# Following an antibody Fv against a clostridial sporulation protein

Our target was a sporulation protein from Clostridia: MSVSERFMTAMELPGDLSCKAPIITITGPSQVQIENYKSILSYTSEKLIVVTCQGRVILQGKNLEIFHYTTWEMEIKGQILSVMLERV

We started from this Fv, its heavy (H:) and light (L:) chains each numbered sequentially: VH: QVQLVQSGAEVKKPGSSVKVSCKASGGTSRNDADSWVRQAPGQGLEYLGYIIPNFGAANYNEKFKGRVTITADKSTSTAYMELSSLRSEDTAVYYCARNMFPRDPGEKPEQVWGQGTMVTVSS VL: DVVMTQSPLSLPVTLGQPASISCRSSQSLVRRSGNNHLNWFQQRPGQSPRRLIYKASDRDSGVPDRFSGSGSGTDFTLKISRVEAEDVGVYYCMQDFQRTKTFGQGTKLEIK

This is the structural model for those sequences.
């Protein structure tokens, strides 16, 4: 069964040799950088869910904005309340 | 194979607006982001902005913020770039480019470009 | 904005010989991951640009082995090991380290 972008989970991402570990950098309460992500599952001003080859990264906060975005990196600004790693 | 087809050439007067479309075939579910770049005659490349179409989240080069609007229609797999208050220095070829996120492990990233749309601004 | 400076701006090369294009950024393009946010593009005459290299050294899909990228921080190089007729065109470096992406001026590669 194909995986919808809205409901992709870490359990459906294979852990093959092409998997690069995500790197998550939290700078104070206002900035998160994520490198080596696969896709964005959900994005609102209160919640961002990002799929990686090792699981989901779930940000919760206020006024969340994807400030910088490339194929390999995103930078999120706002009031960061929590960062959760949902592992395979 | 994903192909991007842009709308045709346009001739505009100063002060008017132009809206360039960029339609994809063959890959709508893999679309990560649509970027817009322009090239004035005989000049280099200049970045305008991007959109993440699944979320309608756009970001713009500060030089053009206030004059450029980038939108996307997911149902038709089409991105749009609108530039308002046109000036003669906006004469350029406008390109769209699409980043395709990999669905499968081991897939290399893909970036596809449209053919370009010539916009000529003259009185 | 990050200023990208290419050299040379014009590069005549004999078929089958190597070519080298330099790109310098006004600030470092390396992240804590070690990734360099530097890209190389090729634009053949009358065609749209094509990405060759991302993250300074990784070849994009379908790019031949004769193209290689190197460098880190502020100094980057694109090399073509053996220039072919189809390689004629203008080459651009581009940084995607900062929010606003910027390109170098371009290097026109010609067969002499």
């Amino acid at each position: 069964m194909s995986v919808s972008e809205r409901f992709m989970t870490a359990m459906e991402l294979p852990g093959d040799l092409s998997c690069k570990a995500p790197i998550i950098t939290i700078t104070g309460p206002s900035q998160v950088q994520i490198e080596n992500y696969k896709s964005i599952l959900s994005y609102t001003s209160e919640k961002l869910i990002v799929v990686t080859c090792q699981g989901r990264v779930i940000l919760q906060g206020k006024n969340l904005e994807i400030f910088h975005y490339t194929t390999w990196e995103m930078e999120i600004k706002g009031q960061i309340l929590s960062v959760m790693l949902e592992r395979v | 194979q994903v192909q991007l087809v842009q709308s045709g050439a346009e001739v505009k007067k100063p002060g008017s607006s132009v809206k360039v479309s960029c339609k994809a075939s063959g890959g709508t579910s893999r679309n990560d982001a649509d970027s817009w770049v322009r090239q004035a005659p005989g000049q280099g490349l200049e970045y305008l902005g991007y959109i993440i179409p699944n979320f309608g989240a756009a970001n713009y080069n500060e030089k053009f913020k206030g004059r450029v609007t980038i939108t996307a229609d997911k149902s038709t797999s089409t991105a749009y770039m609108e530039l308002s208050s046109l000036r003669s220095e906006d004469t350029a070829v406008y390109y769209c480019a699409r980043n395709m996120f990999p669905r499968d492990p081991g897939e290399k990233p893909e970036q596809v470009w449209g053919q370009g749309t010539m916009v000529t601004v003259s009185s | 904005d990050v200023v990208m400076t290419q050299s040379p701006l014009s590069l005549p090369v004999t078929l089958g010989q190597p070519a080298s294009i330099s790109c310098r950024s006004s600030q470092s393009l390396v992240r804590r991951s070690g990734n360099n946010h530097l890209n190389w593009f090729q634009q053949r005459p009358g065609q749209s640009p094509r990405r060759l290299i991302y993250k300074a050294s990784d070849r994009d899909s379908g790019v031949p082995d004769r193209f290689s990228g190197s460098g880190s921080g502020t100094d980057f190089t694109l090399k073509i090991s053996r220039v072919e007729a189809e390689d004629v065109g203008v080459y651009y470096c581009m940084q995607d380290f900062q929010r606003t992406k910027t390109f170098g001026q371009g290097t026109k590669l010609e067969i002499k």

Every structure and binding outcome you will meet here came from computation rather than experiment.

## 1. H:p.Asp32Thr + L:p.Arg31Gly

We began with H:Asp32, which grazed target Tyr69 (target residues carry no prefix), and L:Arg31, which lay against Glu35 and formed a salt bridge with Glu73. If both mutations were introduced, binding was predicted to weaken, so the starting design remained our baseline.

Threonine still grazed Tyr69, but glycine had no steady contact. Losing a positive charge beside the glutamates was the likelier cause, although the pair was not separated.

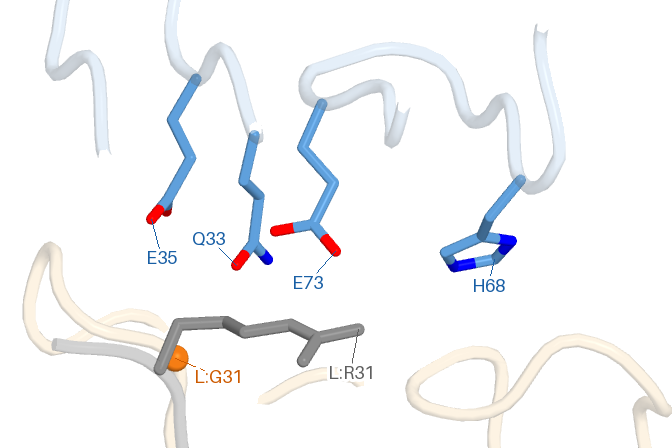
L:p.Arg31Gly near Gln33, Glu35, His68 and Glu73, with the old side chain gray, the new residue orange and target residues blue. These views use one predicted model apiece and draw its polar contacts as dashes; the description keeps to bonds found in a majority of the models.

## 2. L:p.Ser33Arg

Nearby, L:Ser33 hydrogen-bonded to Glu35. Arginine here kept predicted affinity about level, and the baseline stood.

It formed a salt bridge with Glu35 and reached Ile23. Losses elsewhere, including the backbone bond from L:Phe97 to His68, may have offset those gains.

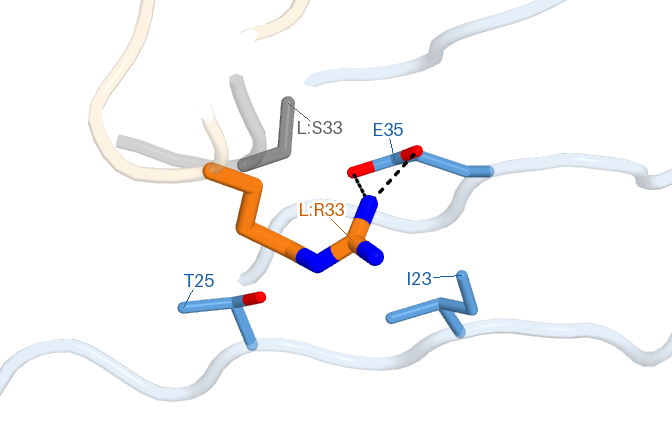
L:p.Ser33Arg near Ile23, Thr25 and Glu35, with the old binder overlaid on the new pose.

## 3. H:p.Pro105Leu + L:p.Tyr54Ile

H:Pro105 rested against Asp16, and the framework residue L:Tyr54 against Trp72. The computed verdict was a probable wash, and neither mutation was kept.

Leucine only brushed Asp16 and Lys38, while isoleucine preserved the Trp72 contact. A greasy side chain presumably had little to offer those charged neighbors of position 105.

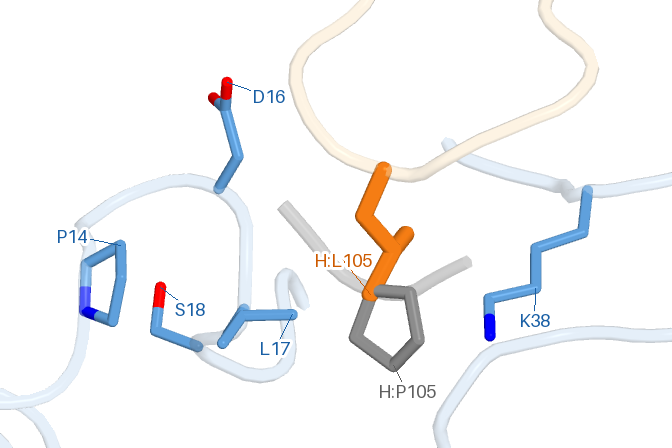
H:p.Pro105Leu beside Asp16, Ser18 and Lys38.

## 4. H:p.Ser29Asn + H:p.Pro105Asp

This candidate replaced the same proline beside Asp16, along with H:Ser29, which had no steady partner. With both aboard, affinity was expected to rise, and this became the baseline.

Aspartate formed a salt bridge with Lys38, and H:Phe101 settled against that lysine too, although L:Arg99 lost its bridge to Glu65. Since H:Asn29 made no lasting contact, the new charge pair was the plausible, though unisolated, explanation.

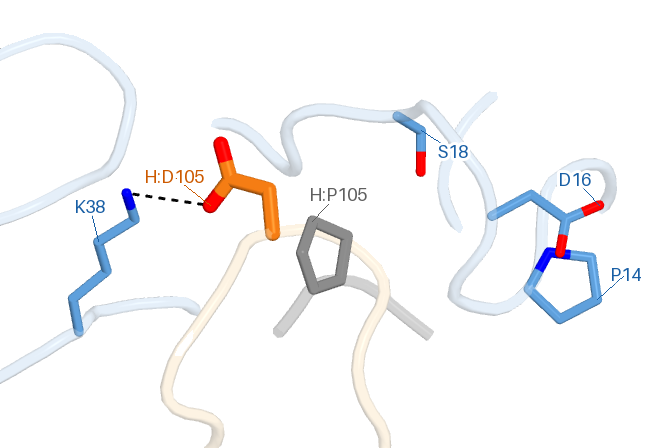
H:p.Pro105Asp beside Asp16, Ser18 and Lys38.

## 5. H:p.Asn99Ile + L:p.Arg31Glu

H:Asn99 skimmed Thr71, while L:Arg31 touched Gln33 and Glu35 and paired with Glu73. When these mutations went in, modelled binding weakened, and they were dropped.

Isoleucine sat more firmly against Thr71, but the new glutamate faced Glu35 and Glu73. Repulsion between like charges probably outweighed any added packing.

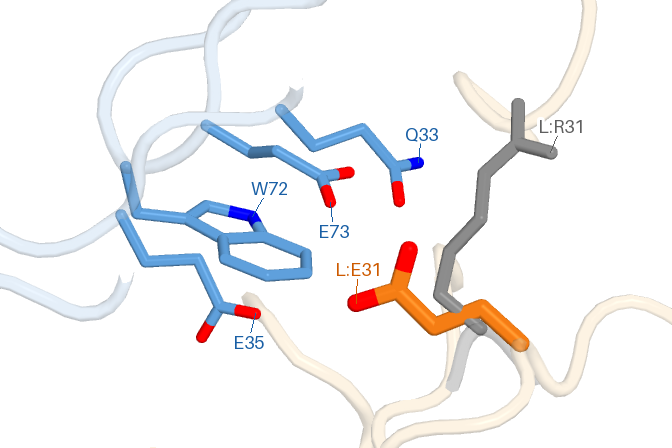
L:p.Arg31Glu near Gln33, Glu35 and Glu73, with the old binder overlaid on the new pose.

## 6. L:p.Arg32His + L:p.Arg99Ile

Next came two arginines: L:Arg32 lightly touched Thr25 and Glu35, and L:Arg99 lay along Phe67. Replacing them lowered predicted affinity relative to the baseline, which stayed.

Histidine met Thr25 and isoleucine retained Phe67, but L:Arg31 slipped off Gln33 and Glu35, and H:Asn59 lost its bond to the Phe67 backbone. Those shifts, or reduced positive charge near acidic residues, could have been responsible.

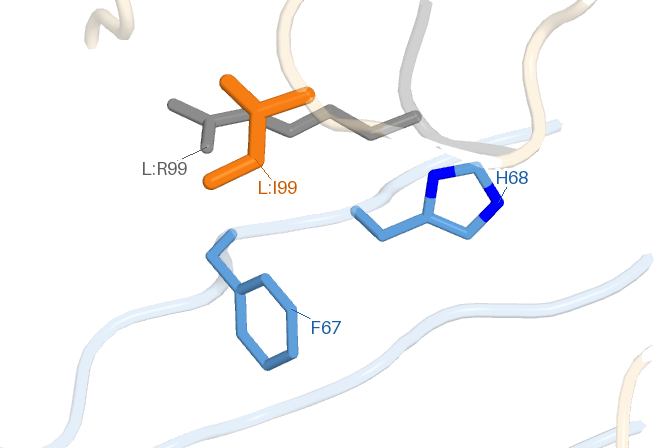
L:p.Arg99Ile beside Phe67 and His68.

## 7. L:p.Ser33Leu

By now, L:Ser33 hydrogen-bonded to Glu35 through both backbone and side chain. The prediction for leucine was a probable impairment, so serine stayed.

Leucine touched Glu35 but made neither bond. Recall that arginine had been tolerated here: the glutamate apparently preferred a partner whose side chain could donate hydrogen bonds.

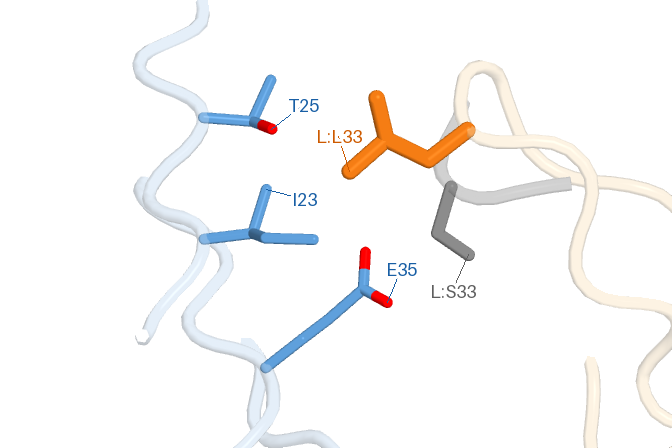
L:p.Ser33Leu near Ile23, Thr25 and Glu35, with the old binder overlaid on the new pose.

## 8. H:p.Gly106Ser + L:p.Asp96Leu

H:Gly106 scarcely reached Asp16. L:Asp96 sat against Thr70 and Trp72, with a hydrogen bond to Trp72 and a backbone bond to His68. For a binder carrying both mutations, predicted affinity rose, giving us a new baseline.

Serine had no steady contact. Leucine gave up the Trp72 hydrogen bond but kept the packing and the backbone bond. Burying a carboxylate is costly, so a neutral side chain may have suited this spot better, though neither mutation was tried alone.

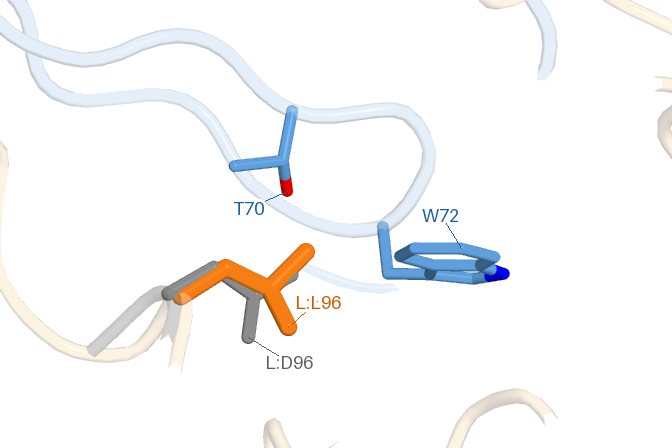
L:p.Asp96Leu beside Thr70 and Trp72.

## 9. H:p.Phe101Trp + L:p.Arg31Gln

H:Phe101 nestled among Tyr37, Lys38, Tyr69 and Thr71, while L:Arg31 still bridged to Glu73. If both were replaced, binding was predicted to weaken sharply, so the baseline held.

Tryptophan contacted Tyr69, Thr70 and Thr71, leaving Tyr37 and Lys38. Glutamine offered Glu73 only a neutral hydrogen bond. The bulkier ring and the missing charge could each have contributed.

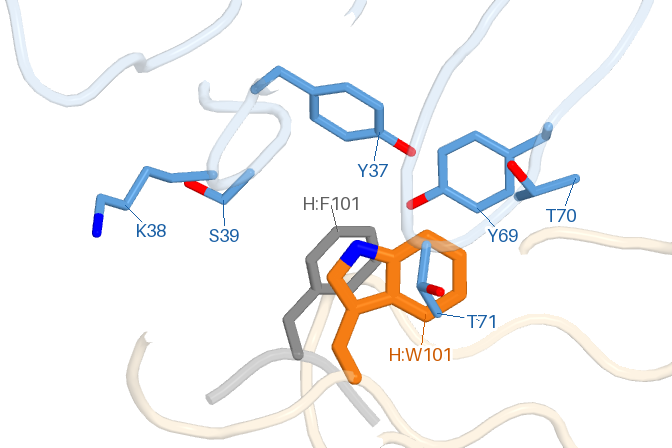
H:p.Phe101Trp among Tyr37, Lys38, Tyr69, Thr70 and Thr71.

## 10. H:p.Pro109Tyr + L:p.His37Val

H:Pro109 leaned on Thr71, and L:His37 hydrogen-bonded to Glu35 while touching Trp72 and Glu73. Against the baseline, this candidate lowered computed affinity and was set aside.

Tyrosine found no additional partner, and valine kept only Glu73. We may have been seeing, again, the price of taking a polar partner away from Glu35.

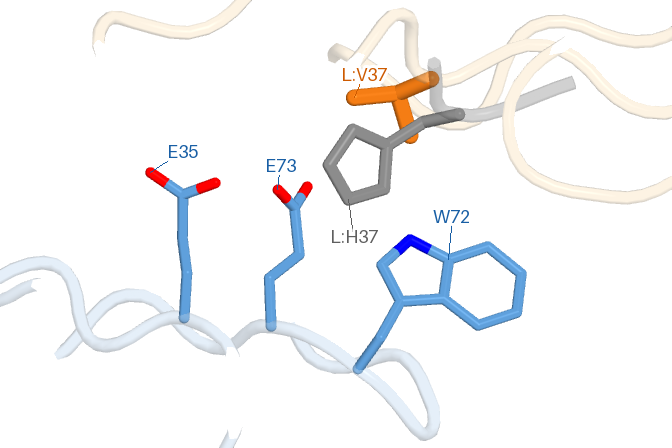
L:p.His37Val beside Glu35, Trp72 and Glu73.

## 11. H:p.Phe101Met + L:p.Leu96Val

H:Phe101 spanned Tyr37, Lys38, Tyr69 and Thr71, and L:Leu96 covered Thr70 and Trp72. The computed call was a probable impairment, leaving the baseline unchanged.

Methionine held only Tyr37 and Thr71. Valine kept leucine's partners, but being shorter, it perhaps fitted them less snugly. This candidate alone could not tell us which mattered.

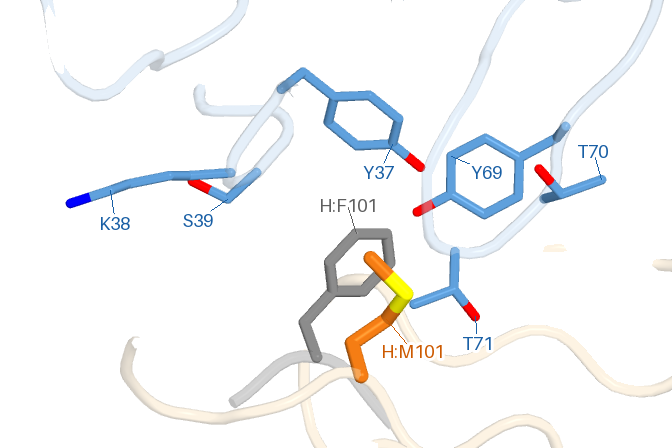
H:p.Phe101Met among Tyr37, Lys38, Tyr69 and Thr71.

## 12. H:p.Pro109Leu + L:p.Leu96Arg

These residues shared one stretch of target, H:Pro109 touching Thr71 and L:Leu96 touching Thr70 and Trp72. With both mutations present, affinity was expected to fall steeply, and neither was retained.

H:Leu109 added Trp72. L:Arg96 left that ring, contacting His68 and Thr70 and bonding to the Tyr69 backbone, while several light-chain contacts with Glu35 and Asn36 disappeared. A long, charged side chain may have displaced its neighbors.

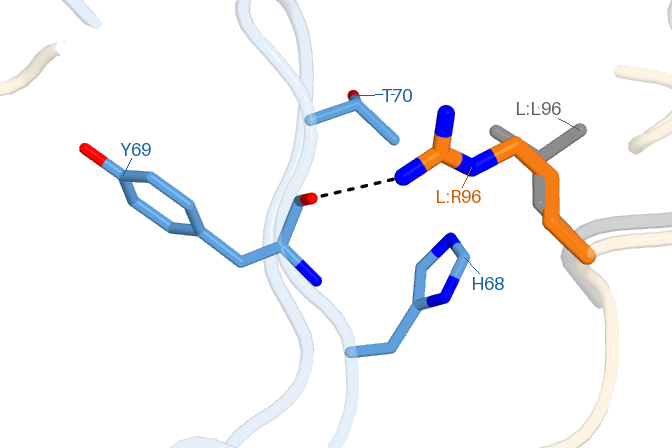
L:p.Leu96Arg near His68, Tyr69 and Thr70, with the old binder overlaid on the new pose.

## 13. H:p.Asp105Pro + L:p.Ala56Gly

H:Asp105 held the salt bridge to Lys38, whereas L:Ala56 had no regular target contact. Once these mutations were introduced, predicted binding weakened, so the baseline remained.

The restored proline touched Lys38 without pairing with its charge, and glycine found no partner. That supported our reading of candidate 4, that the salt bridge mattered.

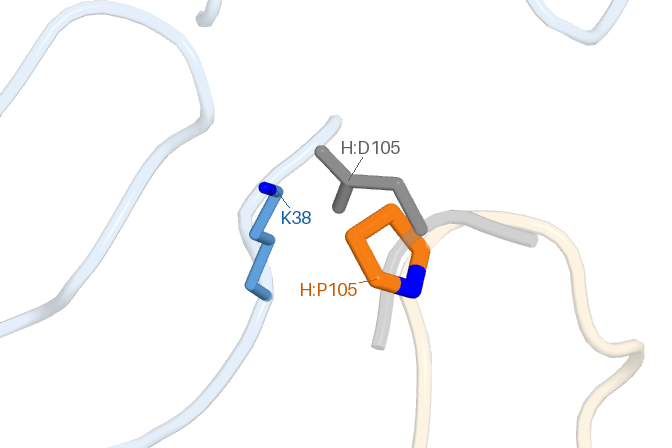
H:p.Asp105Pro beside Lys38.

## 14. H:p.Asn31Val + L:p.Leu96Val

H:Asn31 hydrogen-bonded to the Ile40 backbone and, through its own backbone, to Tyr69. L:Leu96 still lay against Thr70 and Trp72. The pair took modelled affinity far below baseline and was discarded.

L:Val96 again kept leucine's contacts, but H:Val31 disengaged, and H:Phe101 lost Tyr37, Tyr69 and Thr71. The drop exceeded that of candidate 11, suggesting that H:Asn31 helped anchor the heavy-chain loops.

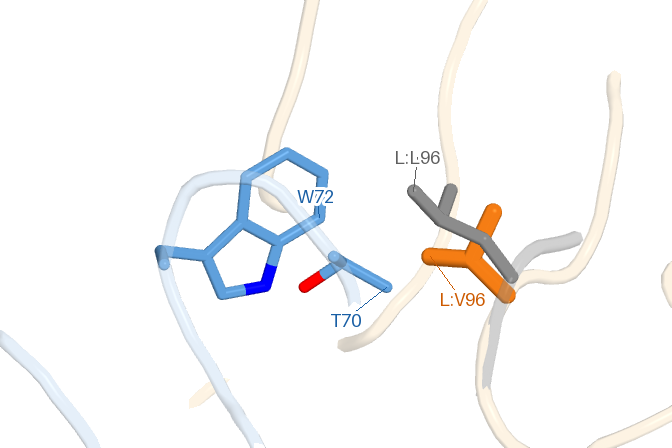
L:p.Leu96Val beside Thr70 and Trp72.

## 15. H:p.Asn31Ser

Here that same asparagine, bonded to Ile40 and Tyr69, changed alone. The prediction was a probable improvement, and serine entered the baseline.

It preserved both hydrogen bonds and added contact with Ser39, while H:Arg30 reached Leu41. A smaller polar side chain seemingly let the loop sit closer to the target strand.

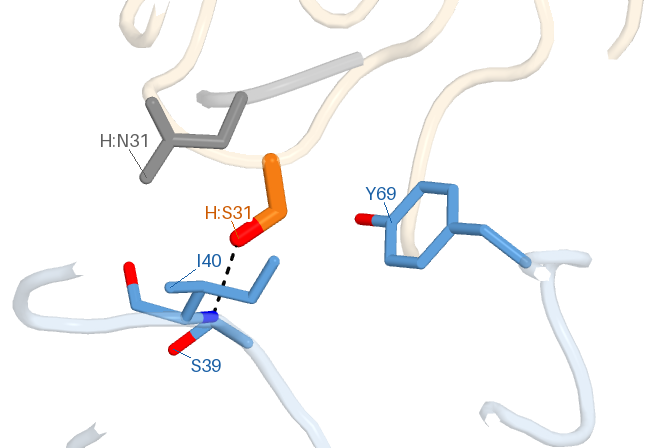
H:p.Asn31Ser beside Ser39, Ile40 and Tyr69.

## 16. H:p.Phe101Met

H:Phe101 still touched Tyr37, Lys38, Tyr69 and Thr71. With methionine in its place, affinity was expected to hold steady, so phenylalanine stayed.

Methionine kept all but Tyr69, whose backbone gained a bond from H:Tyr50. A flexible hydrophobic chain could apparently stand in for the ring. That pointed toward L:p.Leu96Val as the liability in candidate 11, although the baselines differed.

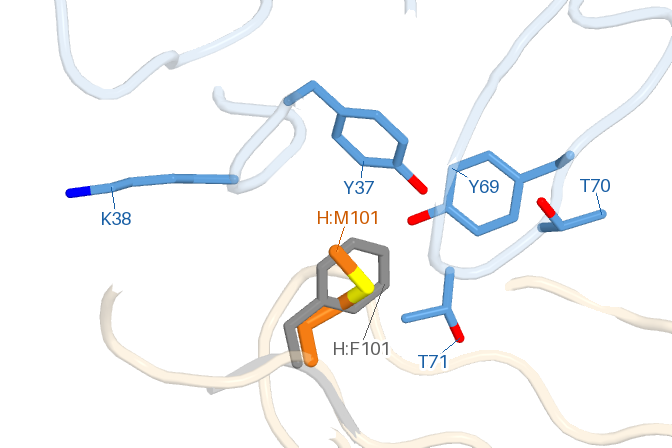
H:p.Phe101Met among Tyr37, Lys38, Tyr69 and Thr71.

## 17. H:p.Ser31Trp + L:p.Asn35His

H:Ser31 engaged Ser39, Ile40 and Tyr69, and L:Asn35 hydrogen-bonded to Asn36. If both were mutated, binding was predicted to weaken greatly, and the baseline stood.

Tryptophan made no steady contact, histidine merely grazed Glu35 and Asn36, and H:Arg30 lost Leu41. The indole was probably too large for serine's place, though the lost Asn36 bond may also have counted.

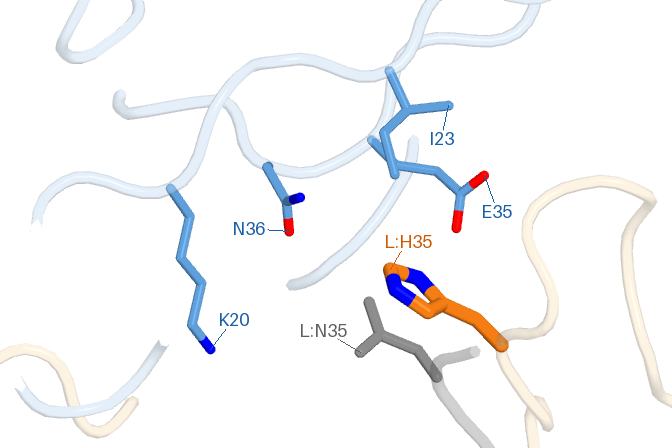
L:p.Asn35His near Lys20, Ile23, Glu35 and Asn36.

## What this target wanted from a binder

Our best design was candidate 15, carrying H:p.Ser29Asn + H:p.Asn31Ser + H:p.Pro105Asp + H:p.Gly106Ser + L:p.Asp96Leu. It was predicted to bind far better than the start, with a confidently modelled interface.

Its sequence was: VH: QVQLVQSGAEVKKPGSSVKVSCKASGGTNRSDADSWVRQAPGQGLEYLGYIIPNFGAANYNEKFKGRVTITADKSTSTAYMELSSLRSEDTAVYYCARNMFPRDDSEKPEQVWGQGTMVTVSS VL: DVVMTQSPLSLPVTLGQPASISCRSSQSLVRRSGNNHLNWFQQRPGQSPRRLIYKASDRDSGVPDRFSGSGSGTDFTLKISRVEAEDVGVYYCMQLFQRTKTFGQGTKLEIK

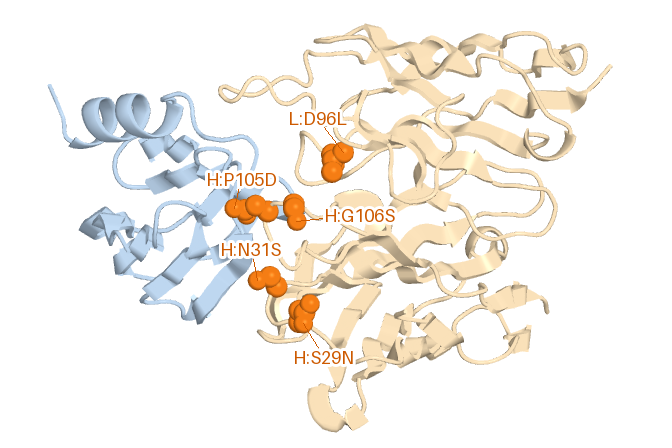
The whole final complex, with the target pale blue, the binder pale orange and side chains differing from the start as orange spheres.

So what did the predictions favor? On the heavy chain, they favored a small hydrogen-bonding residue, H:Ser31, against the Ile40 backbone, the only gain traced to a single mutation. They also leaned toward acidic H:Asp105 opposite Lys38, and accepted phenylalanine or methionine at H:101. H:Ala33, H:Tyr50 and H:Ile52 surrounded Tyr69, and H:Phe55 covered Ile40, Ser42 and Tyr43, but these were never varied.

On the light chain, they favored positive and polar partners for Glu35 and Glu73, supplied by L:Arg31, L:Ser33 and L:His37, with hydrophobic L:Leu96 against Thr70 and Trp72.

Bearing in mind that most mutations came in pairs, the predictions argued against removing or reversing the charge of L:Arg31, replacing the polar partners of Glu35 with hydrocarbon side chains, putting valine or arginine at L:96, and putting valine or tryptophan at H:31.